Substitutions in a nanobody modelled against a DUF402 protein

Target, a DUF402 domain-containing protein from Streptosporangiaceae: MSRGEVAGGVRYFRRGWDEDRGDEYAHWGTCTFYLALDPEGYAHVQVEAYAGGTVIAYDADHDEDEYGGLTYDQLDLDEFAPYEIGEREFHEALSRLRPMNRRVHEAPD

Starting nanobody, numbered sequentially along the chain: DVQLVESGGGLVQAGGSLRLSCAASGFTLSNHFMYWGRQAPGKGREWVSGISGRKGNTAYASSVKGRFTISRDNAKNTLYLQMNNLKPEDTALYYCAKASLDFRGILSYWGQGTQVTVSS

A model of the two together, with the target as the first chain:
């Protein structure tokens, strides 16, 4: 319902965290999250850019793997508001990232 | 409030078994990635096992694969770690954690832990 009803309601964020993962991939370093959130605060795109160069990406077509997954949490949009970026800036940033957990585009030829 | 309360630790001889429990309150456990971690004296924290919220997929550190089993009981909102064929190197404080977007950059919620001591 929320996803299909508010195509123009998606908001985009870039937010870094100063801690590593804490799991077996902690050596990837700290992470910058790129998130596309619907008006209710649920993530539809989640890209994780690690300081060591590793990139992990999740969306509805690939929402879980051995490295983690798309957050199920309802994120607080007021908390994230200081980290909001424009749609064009979001997609430009993602175009420069090369996720290791996805085949390129995972689209048919 | 989010709370995680671990139990089931204790002293056990090598080769023995223990089952750890993590009672969760303040959230629906099956909607989140959950994991067990451990910290031995003088060592850093080690990720042990995780379970995904939606699909229930499990993963294990190589040091425990084949010996430990993570599971959950959604009706009781409780996470489990079955530990078999315990070894002295498994001695540690074991804790469960709720992971979300924040399992790396925003503090995970974790309990105080339950001590497991394996004697040779």
């Amino acid at each position: 319902m929320s996803r299909g009803e508010v195509a123009g309601g998606v908001r985009y964020f870039r937010r870094g965290w100063d801690e590593d993962r804490g799991d077996e991939y902690a050596h990837w370093g700290t992470c910058t999250f790129y998130l596309a959130l619907d008006p209710e605060g649920y993530a539809h795109v989640q890209v994780e850019a690690y300081a060591g160069g590793t990139v992990i990406a999740y969306d509805a077509d690939h929402d879980e793997d051995e490295y983690g997954g798309l957050t199920y949490d309802q994120l607080d949009l007021d908390e994230f508001a200081p980290y909001e970026i424009g749609e064009r800036e979001f997609h430009e940033a993602l175009s420069r990232l090369r996720p290791m957990n996805r085949r390129v585009h995972e689209a048919p030829d | 409030d989010v709370q995680l309360v671990e139990s089931g630790g204790g002293l056990v001889q090598a080769g023995g078994s223990l089952r750890l429990s993590c009672a969760a309150s303040g959230f629906t456990l099956s909607n989140h990635f959950m994991y067990w971690g451990r910290q031995a004296p003088g060592k850093g924290r080690e990720w042990v096992s995780g379970i995904s919220g939606r699909k229930g997929n499990t993963a294990y550190a190589s040091s425990v694969k084949g010996r430990f089993t993570i599971s959950r009981d959604n009706a009781k909102n409780t996470l489990y770690l079955q530990m078999n064929n315990l070894k002295p190197e498994d001695t540690a404080l074991y804790y469960c954690a709720k992971a979300s977007l924040d399992f790396r950059g925003i503090l995970s919620y974790w309990g105080q832990g339950t001590q497991v001591t394996v004697s040779s």

All structures and changes in binding described here were predicted by a model, and none was measured.

1. The first mutant, I106G, removed a side chain in the binder's CDR3 loop that lay against target W17. It ranked about level with the starting design and was not kept. Glycine only grazed the tryptophan, which suggested that the hydrophobic contact contributed little in this pose.

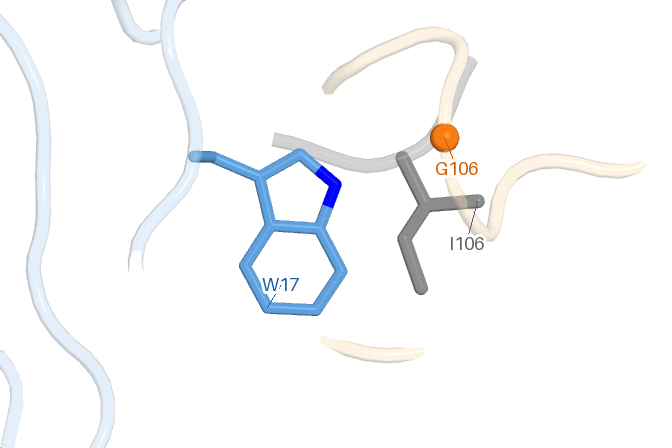
I106G beside target W17, with the old side chain in gray, the new residue in orange and the target in blue. Only one of the repeated predictions is pictured each time, with dashes for its possible hydrogen bonds; the text goes by what most predictions agree on, which may be fewer bonds.

2. L107Y placed an aromatic ring at the next CDR3 position, where leucine had no consistent contact with the target. The substitution was computed to be unfavorable and was dropped. The model could not place this mutant with confidence, so its contacts offered no explanation.

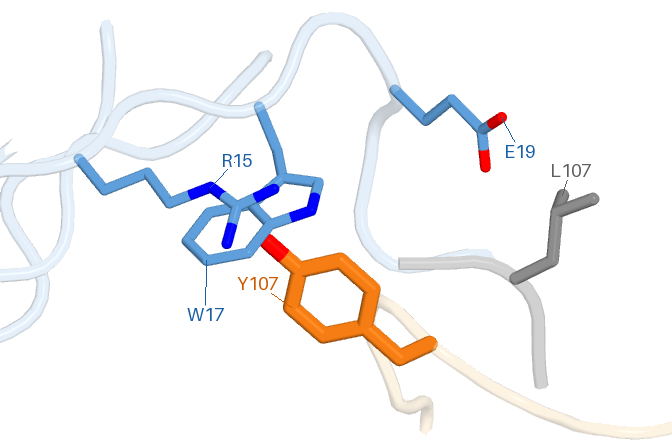
L107Y laid onto the earlier pose, near target R15, W17 and E19.

3. S100G removed a CDR3 serine that rested against target D73 and formed a hydrogen bond with it. Predicted binding was essentially unchanged, and serine stayed. The glycine backbone bonded to target T71 instead, so one polar contact may have made up for the other.

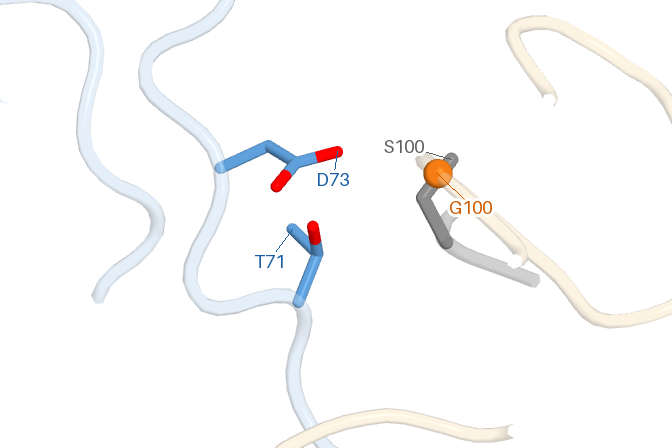
S100G with target T71 and D73.

4. S52T/R104D altered two loops. In CDR2, S52 had donated a hydrogen bond to target E64. In CDR3, R104 had formed a salt bridge with target E48 and a hydrogen bond with target Y50, while lying against target D20, R21 and F33. The mutant ranked lower and was set aside. No reliable pose emerged. Replacing a positive charge with a negative one beside target E48 was a plausible cause, but its effect could not be separated from that of the threonine.

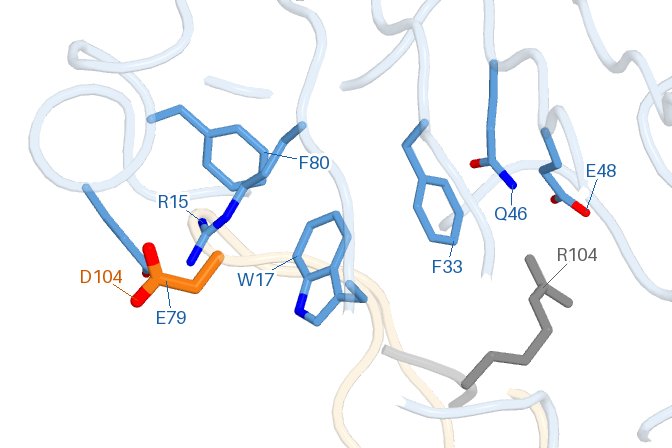
R104D laid onto the earlier pose, among target residues including W17, F33 and E48.

5. A99R introduced a long, positively charged side chain into CDR3, where alanine had made no lasting contact. The mutant was predicted to bind more tightly and became the running best. R99 formed a salt bridge with target E48, although it also approached the like charge of target R21. The pose shifted, and the backbones of binder D102, F103 and I106 gained hydrogen bonds to target W17, E79 and E19, respectively. Binder L101 left target L35, and binder R104 left target R21. The benefit probably came from the reseated loop as well as the new charge pair.

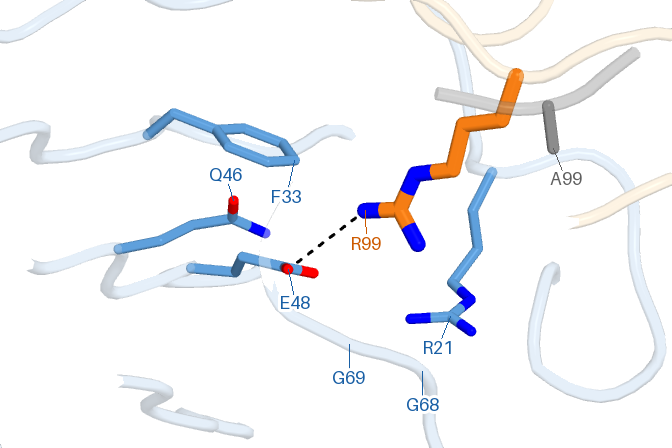
A99R among target residues including R21, F33 and E48.

6. G53Q added a side chain in CDR2, where glycine had only brushed target E64. This mutant ranked higher, and the substitution was carried forward with A99R. Glutamine lay against target E64, G69 and Y72, formed hydrogen bonds to the backbone of target D63 and L70, and bonded to target E64 through its own backbone. A slender, neutral amide apparently suited this space lined with backbone groups, enough to outweigh losses that included the salt bridge from binder R54 to target D63.

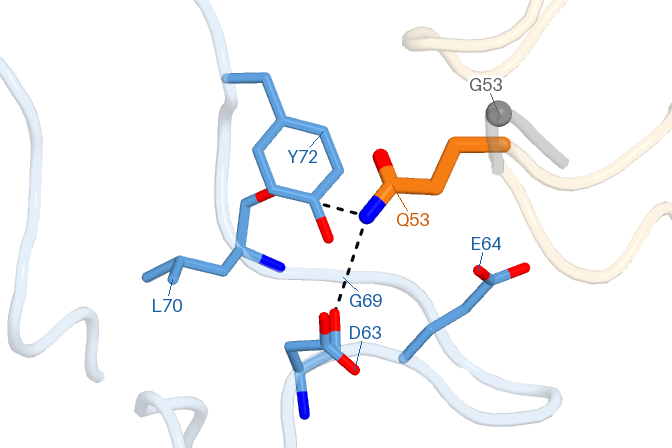
G53Q with target D63, E64, G69, L70 and Y72.

7. Y35K exchanged a CDR1 tyrosine that leaned on target D23 for lysine. The change was computed to be neutral and was not adopted. Lysine formed a hydrogen bond to the backbone of target R21, and binder R99 gained one to the backbone of target G69. No salt bridge with target D23 appeared, which may explain why adding a positive charge near an acid brought no advantage.

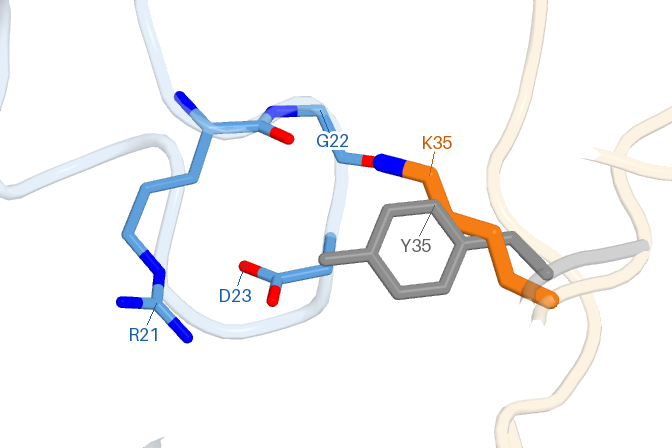
Y35K with target R21, G22 and D23.

8. F33Y/N57Y introduced tyrosines into CDR1 and CDR2. Binder F33 had rested on target G68 and G69, while N57 had scarcely reached target D65. By the model, the mutant was less likely to bind, and the running best stood. Y57 spread along target E64, D65 and E66, but Y33 moved to target D23. Binder H32 and Q53 lost hydrogen bonds to target D73 and D63, respectively, although CDR3 gained backbone bonds. This comparison alone could not assign the loss to either tyrosine.

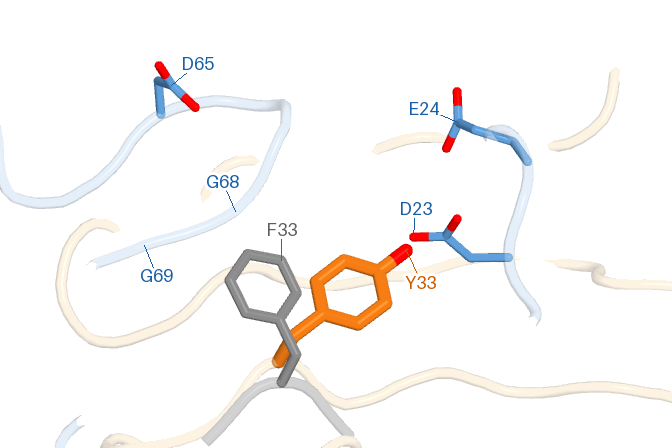
F33Y in the double mutant, with target D23, E24, D65, G68 and G69.

9. F33Y was next made alone, adding just a hydroxyl to the binder ring that covered target G68 and G69. It ranked far lower and was discarded. The ring again moved to target D23, and binder H32 and Q53 lost the same hydrogen bonds. Glycines let a ring lie close to the backbone, and this close fit probably left no room for a hydroxyl. The milder loss in the double mutant suggested that N57Y had partly compensated.

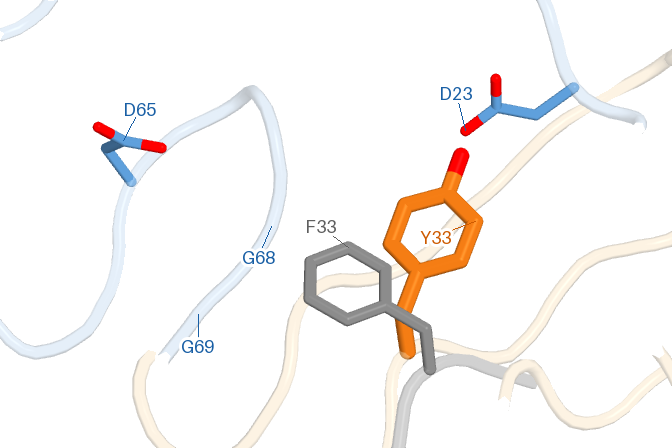
F33Y alone, with target D23, D65, G68 and G69.

10. L101D put a carboxylate in place of the CDR3 leucine that nestled against target W17, F33 and T71. The mutant was predicted to bind much more weakly, so leucine was retained. Aspartate found no stable partner, binder F103 took over the contacts with the two target rings, and CDR2 lost hydrogen bonds to target E64. This largely hydrophobic patch probably could not repay the cost of stripping water from a charged group.

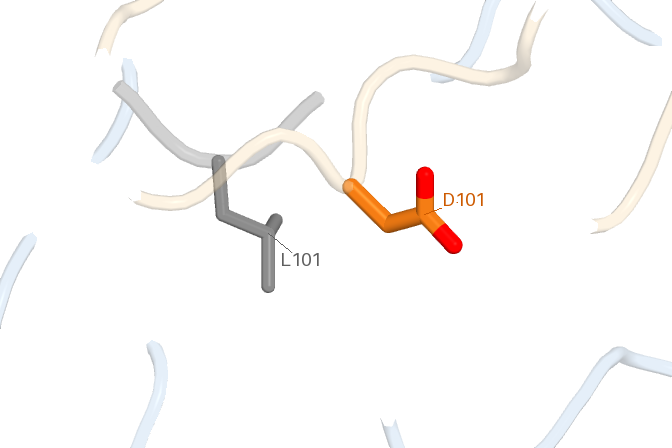
L101D, with the earlier binder laid onto the new pose and no target residue near enough to draw.

11. Q53W placed a bulky indole where glutamine had touched target E64, G69 and Y72 and bonded to the backbone of target D63 and L70. The model expected it to hurt, and it was not kept. Tryptophan still bonded to target E64 and lay against target G69, L70 and T71, but glutamine's bonds to the target backbone disappeared, as did one from binder K55. A larger contact surface seemed a poor replacement for well-placed polar groups.

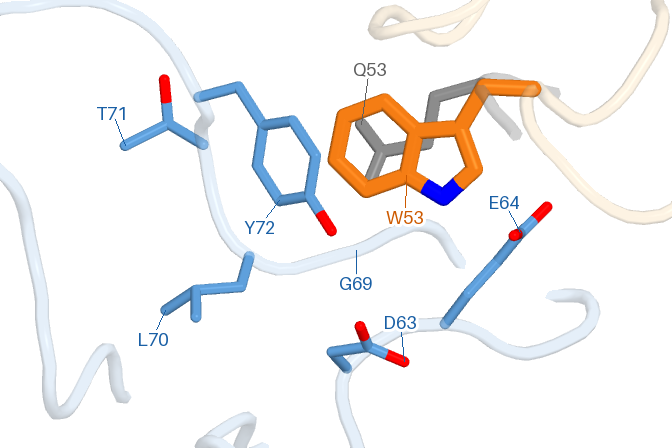
Q53W among target residues including D63, E64, L70 and Y72.

12. R104P put proline into CDR3 at an arginine that by now made only glancing contact with target E19. The ranking hardly moved, and the running best was unchanged. Proline skimmed target R15, W17 and E79, while binder D102 and F103 lost their backbone bonds to the target. The arginine appeared dispensable in this pose, perhaps because binder R99 had replaced it beside target E48. The contacts did not explain why the lost bonds cost so little.

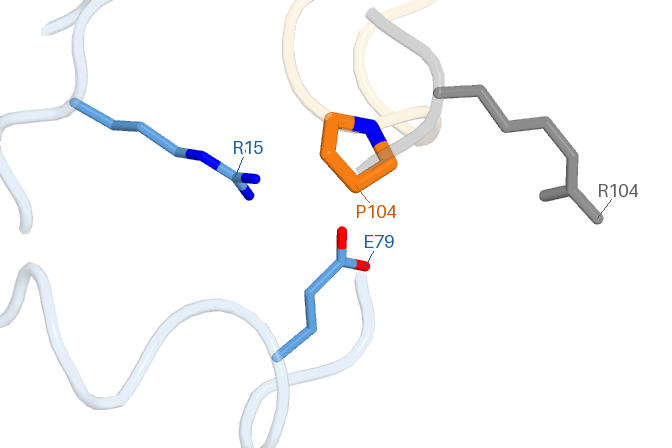
R104P with target R15 and E79.

13. Q53N/D102Y shortened the CDR2 amide that reached the backbone of target D63 and L70, and enlarged a CDR3 residue whose backbone bonded to target W17. The pair was computed to be strongly unfavorable and was dropped. The model settled on no dependable pose. Asparagine may have been too short, or tyrosine may have disturbed CDR3, but neither substitution was tested alone.

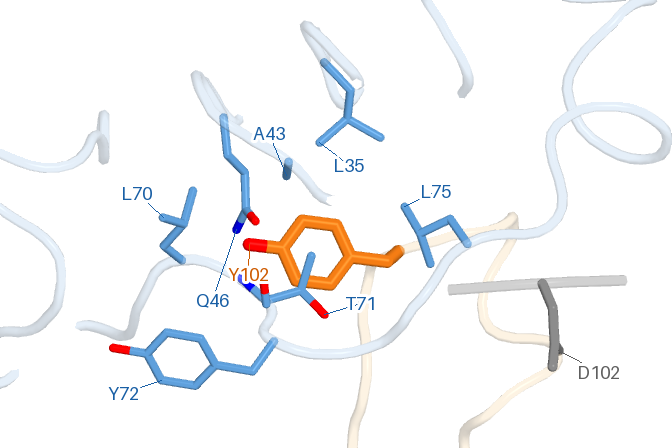
D102Y laid onto the earlier pose, near target residues including L35, T71, Y72 and L75.

14. K55L/N57Y changed two CDR2 residues. K55 had lain against target E64 and shared hydrogen bonds with it, whereas N57 had little contact with target D65. The mutant ranked higher and became the running best. Leucine preserved the packing and its own backbone bond to target E64, and tyrosine lay along target D65 and E66. Binder R54 regained its salt bridge with target D63, while Q53 lost touch with target Y72. Broader coverage of the acidic loop was a likely reason, consistent with mutants 8 and 9, although each substitution's share remained unresolved.

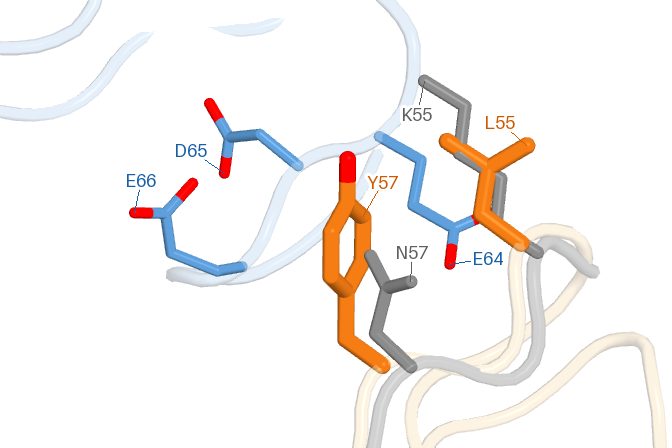
K55L/N57Y with target E64, D65 and E66.

15. D102G removed the side chain of the CDR3 aspartate that bonded to target W17 through its backbone. By the model, this mutant was far less likely to bind, and aspartate stayed. Glycine kept only a faint contact with the tryptophan. Binder L101 also lost its hold on that ring, and F103 lost its backbone bond to target E79. Because glycine allows many more backbone conformations, the substitution may have loosened the loop that presented these neighbors.

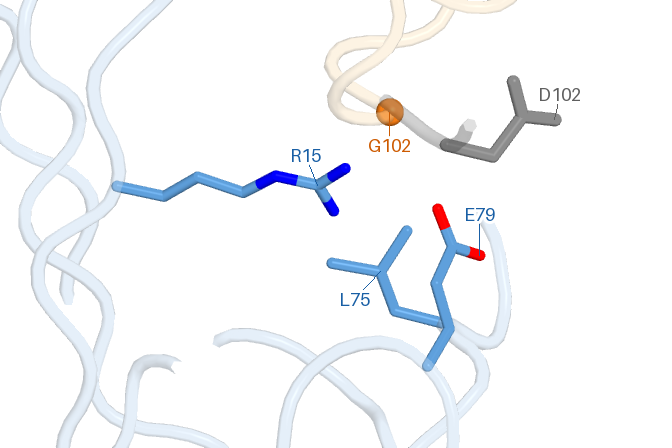
D102G with target R15, L75 and E79.

16. I106G was made again, now in a binder whose isoleucine lay against target W17, E19 and C31 and formed a backbone hydrogen bond to target E19. It was predicted to bind much more weakly and was rejected. Glycine hardly reached the target, and binder D102 and F103 lost their backbone bonds, although R99 and L101 gained contacts. The contrast with mutant 1 suggested that I106 had become an anchor once CDR3 was reseated. Tolerance of a substitution in one pose had been no guide to the next.

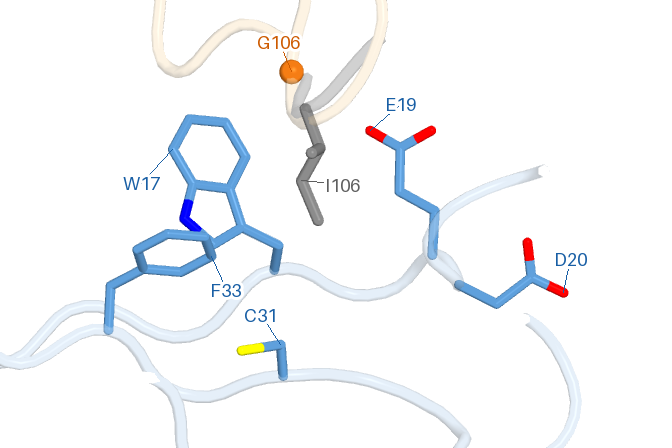
I106G with target W17, E19, D20, C31 and F33.

17. I106N replaced the same isoleucine, seated on target W17, E19 and C31, with a polar residue of similar size. The substitution was computed to be unfavorable, though less so than glycine, and was not kept. Asparagine made a backbone bond to target W17 but did not reproduce the packing. Binder L107 moved against target W17 and F33, perhaps offsetting some of the loss. The site appeared to prefer a nonpolar side chain.

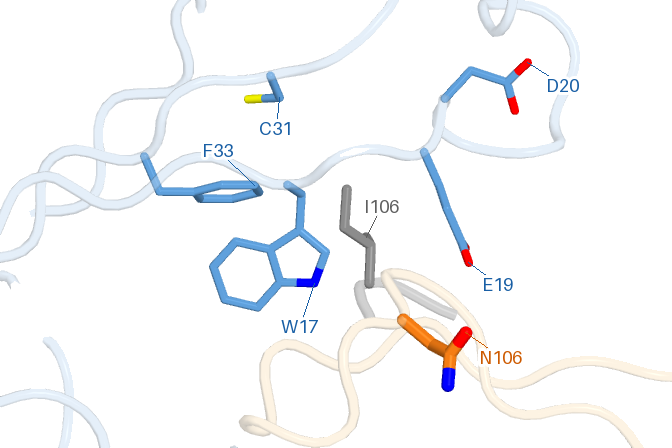
I106N with target W17, E19, D20, C31 and F33.

18. Q53R brought a positive charge to the CDR2 position where glutamine touched target E64 and G69 and bonded to the backbone of target L70. The mutant ranked far lower, and glutamine remained. The local contacts did not explain this, since arginine formed a salt bridge with target E64 and bonded to the backbone of target D63 and L70. Farther away, however, binder D102 and I106 lost their backbone bonds, and Y35 left target D23. Accommodating the longer side chain may have pulled the rest of the binder out of alignment.

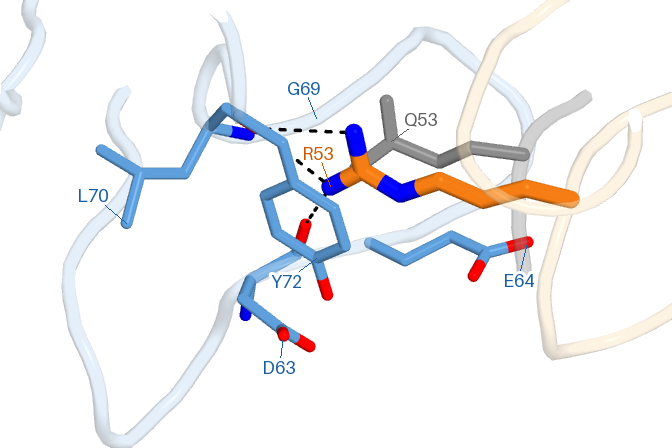
Q53R with target D63, E64, G69, L70 and Y72.

19. N31L exchanged a CDR1 asparagine lying against target Y72 for leucine. It was expected neither to help nor to hurt and was not adopted. Leucine touched the same ring, suggesting that this contact depended little on polarity.

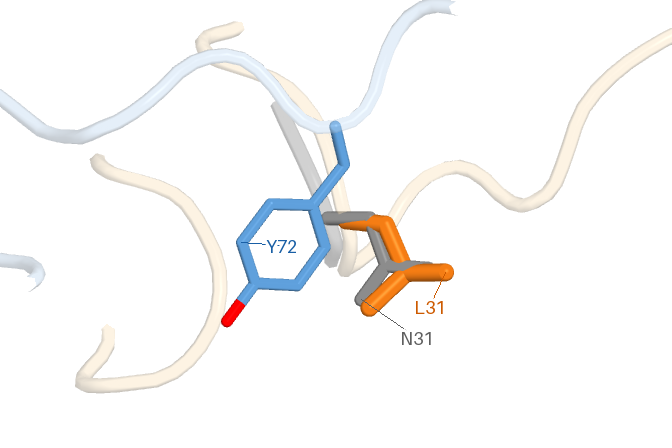
N31L beside target Y72.

The best design overall was mutant 14, which carried G53Q/K55L/N57Y/A99R. It ranked far higher than the starting nanobody, and its interface was predicted with moderate confidence.

Final sequence: DVQLVESGGGLVQAGGSLRLSCAASGFTLSNHFMYWGRQAPGKGREWVSGISQRLGYTAYASSVKGRFTISRDNAKNTLYLQMNNLKPEDTALYYCAKRSLDFRGILSYWGQGTQVTVSS

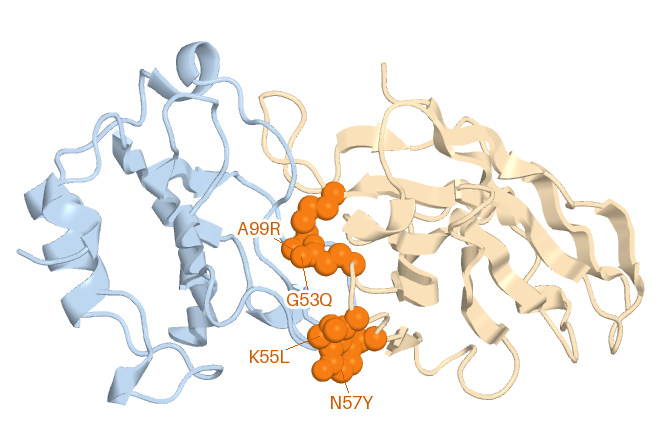
The final complex, with the target in pale blue, the binder in pale orange and the side chains of G53Q/K55L/N57Y/A99R as orange spheres.

The predictions favored a binder that held two regions of the target at once. Along the target loop from D63 to Y72, they favored a neutral glutamine at binder position 53 to reach the exposed backbone, and phenylalanine at binder position 33 to lie against target G68. Binder S52 supplied a hydrogen bond to target E64, R54 supplied a salt bridge to target D63, and the L55 and Y57 pair covered target E64 to E66.

Around target W17, the predictions favored hydrophobic side chains at binder positions 101 and 106, aspartate over glycine at 102, and a CDR3 shape that offered backbone hydrogen bonds to target W17, E19 and E79. Arginine at binder position 99 brought that arrangement, although its salt bridge to target E48 was not among the final contacts. Binder positions 31, 35 and 104 each tolerated a single substitution, as did position 100 in the starting pose.

The changes to avoid, by the model, were tyrosine at binder position 33, tryptophan or arginine at 53, an acid at 101, glycine at 102, and loss of the nonpolar side chain at 106 once it was engaged. Tyrosine at 107 was also disfavored in the starting design. Although the target site was rich in acids, added positive charge was not reliably favorable, and the predictions preferred side chains that fitted locally while leaving both CDR2 and CDR3 seated.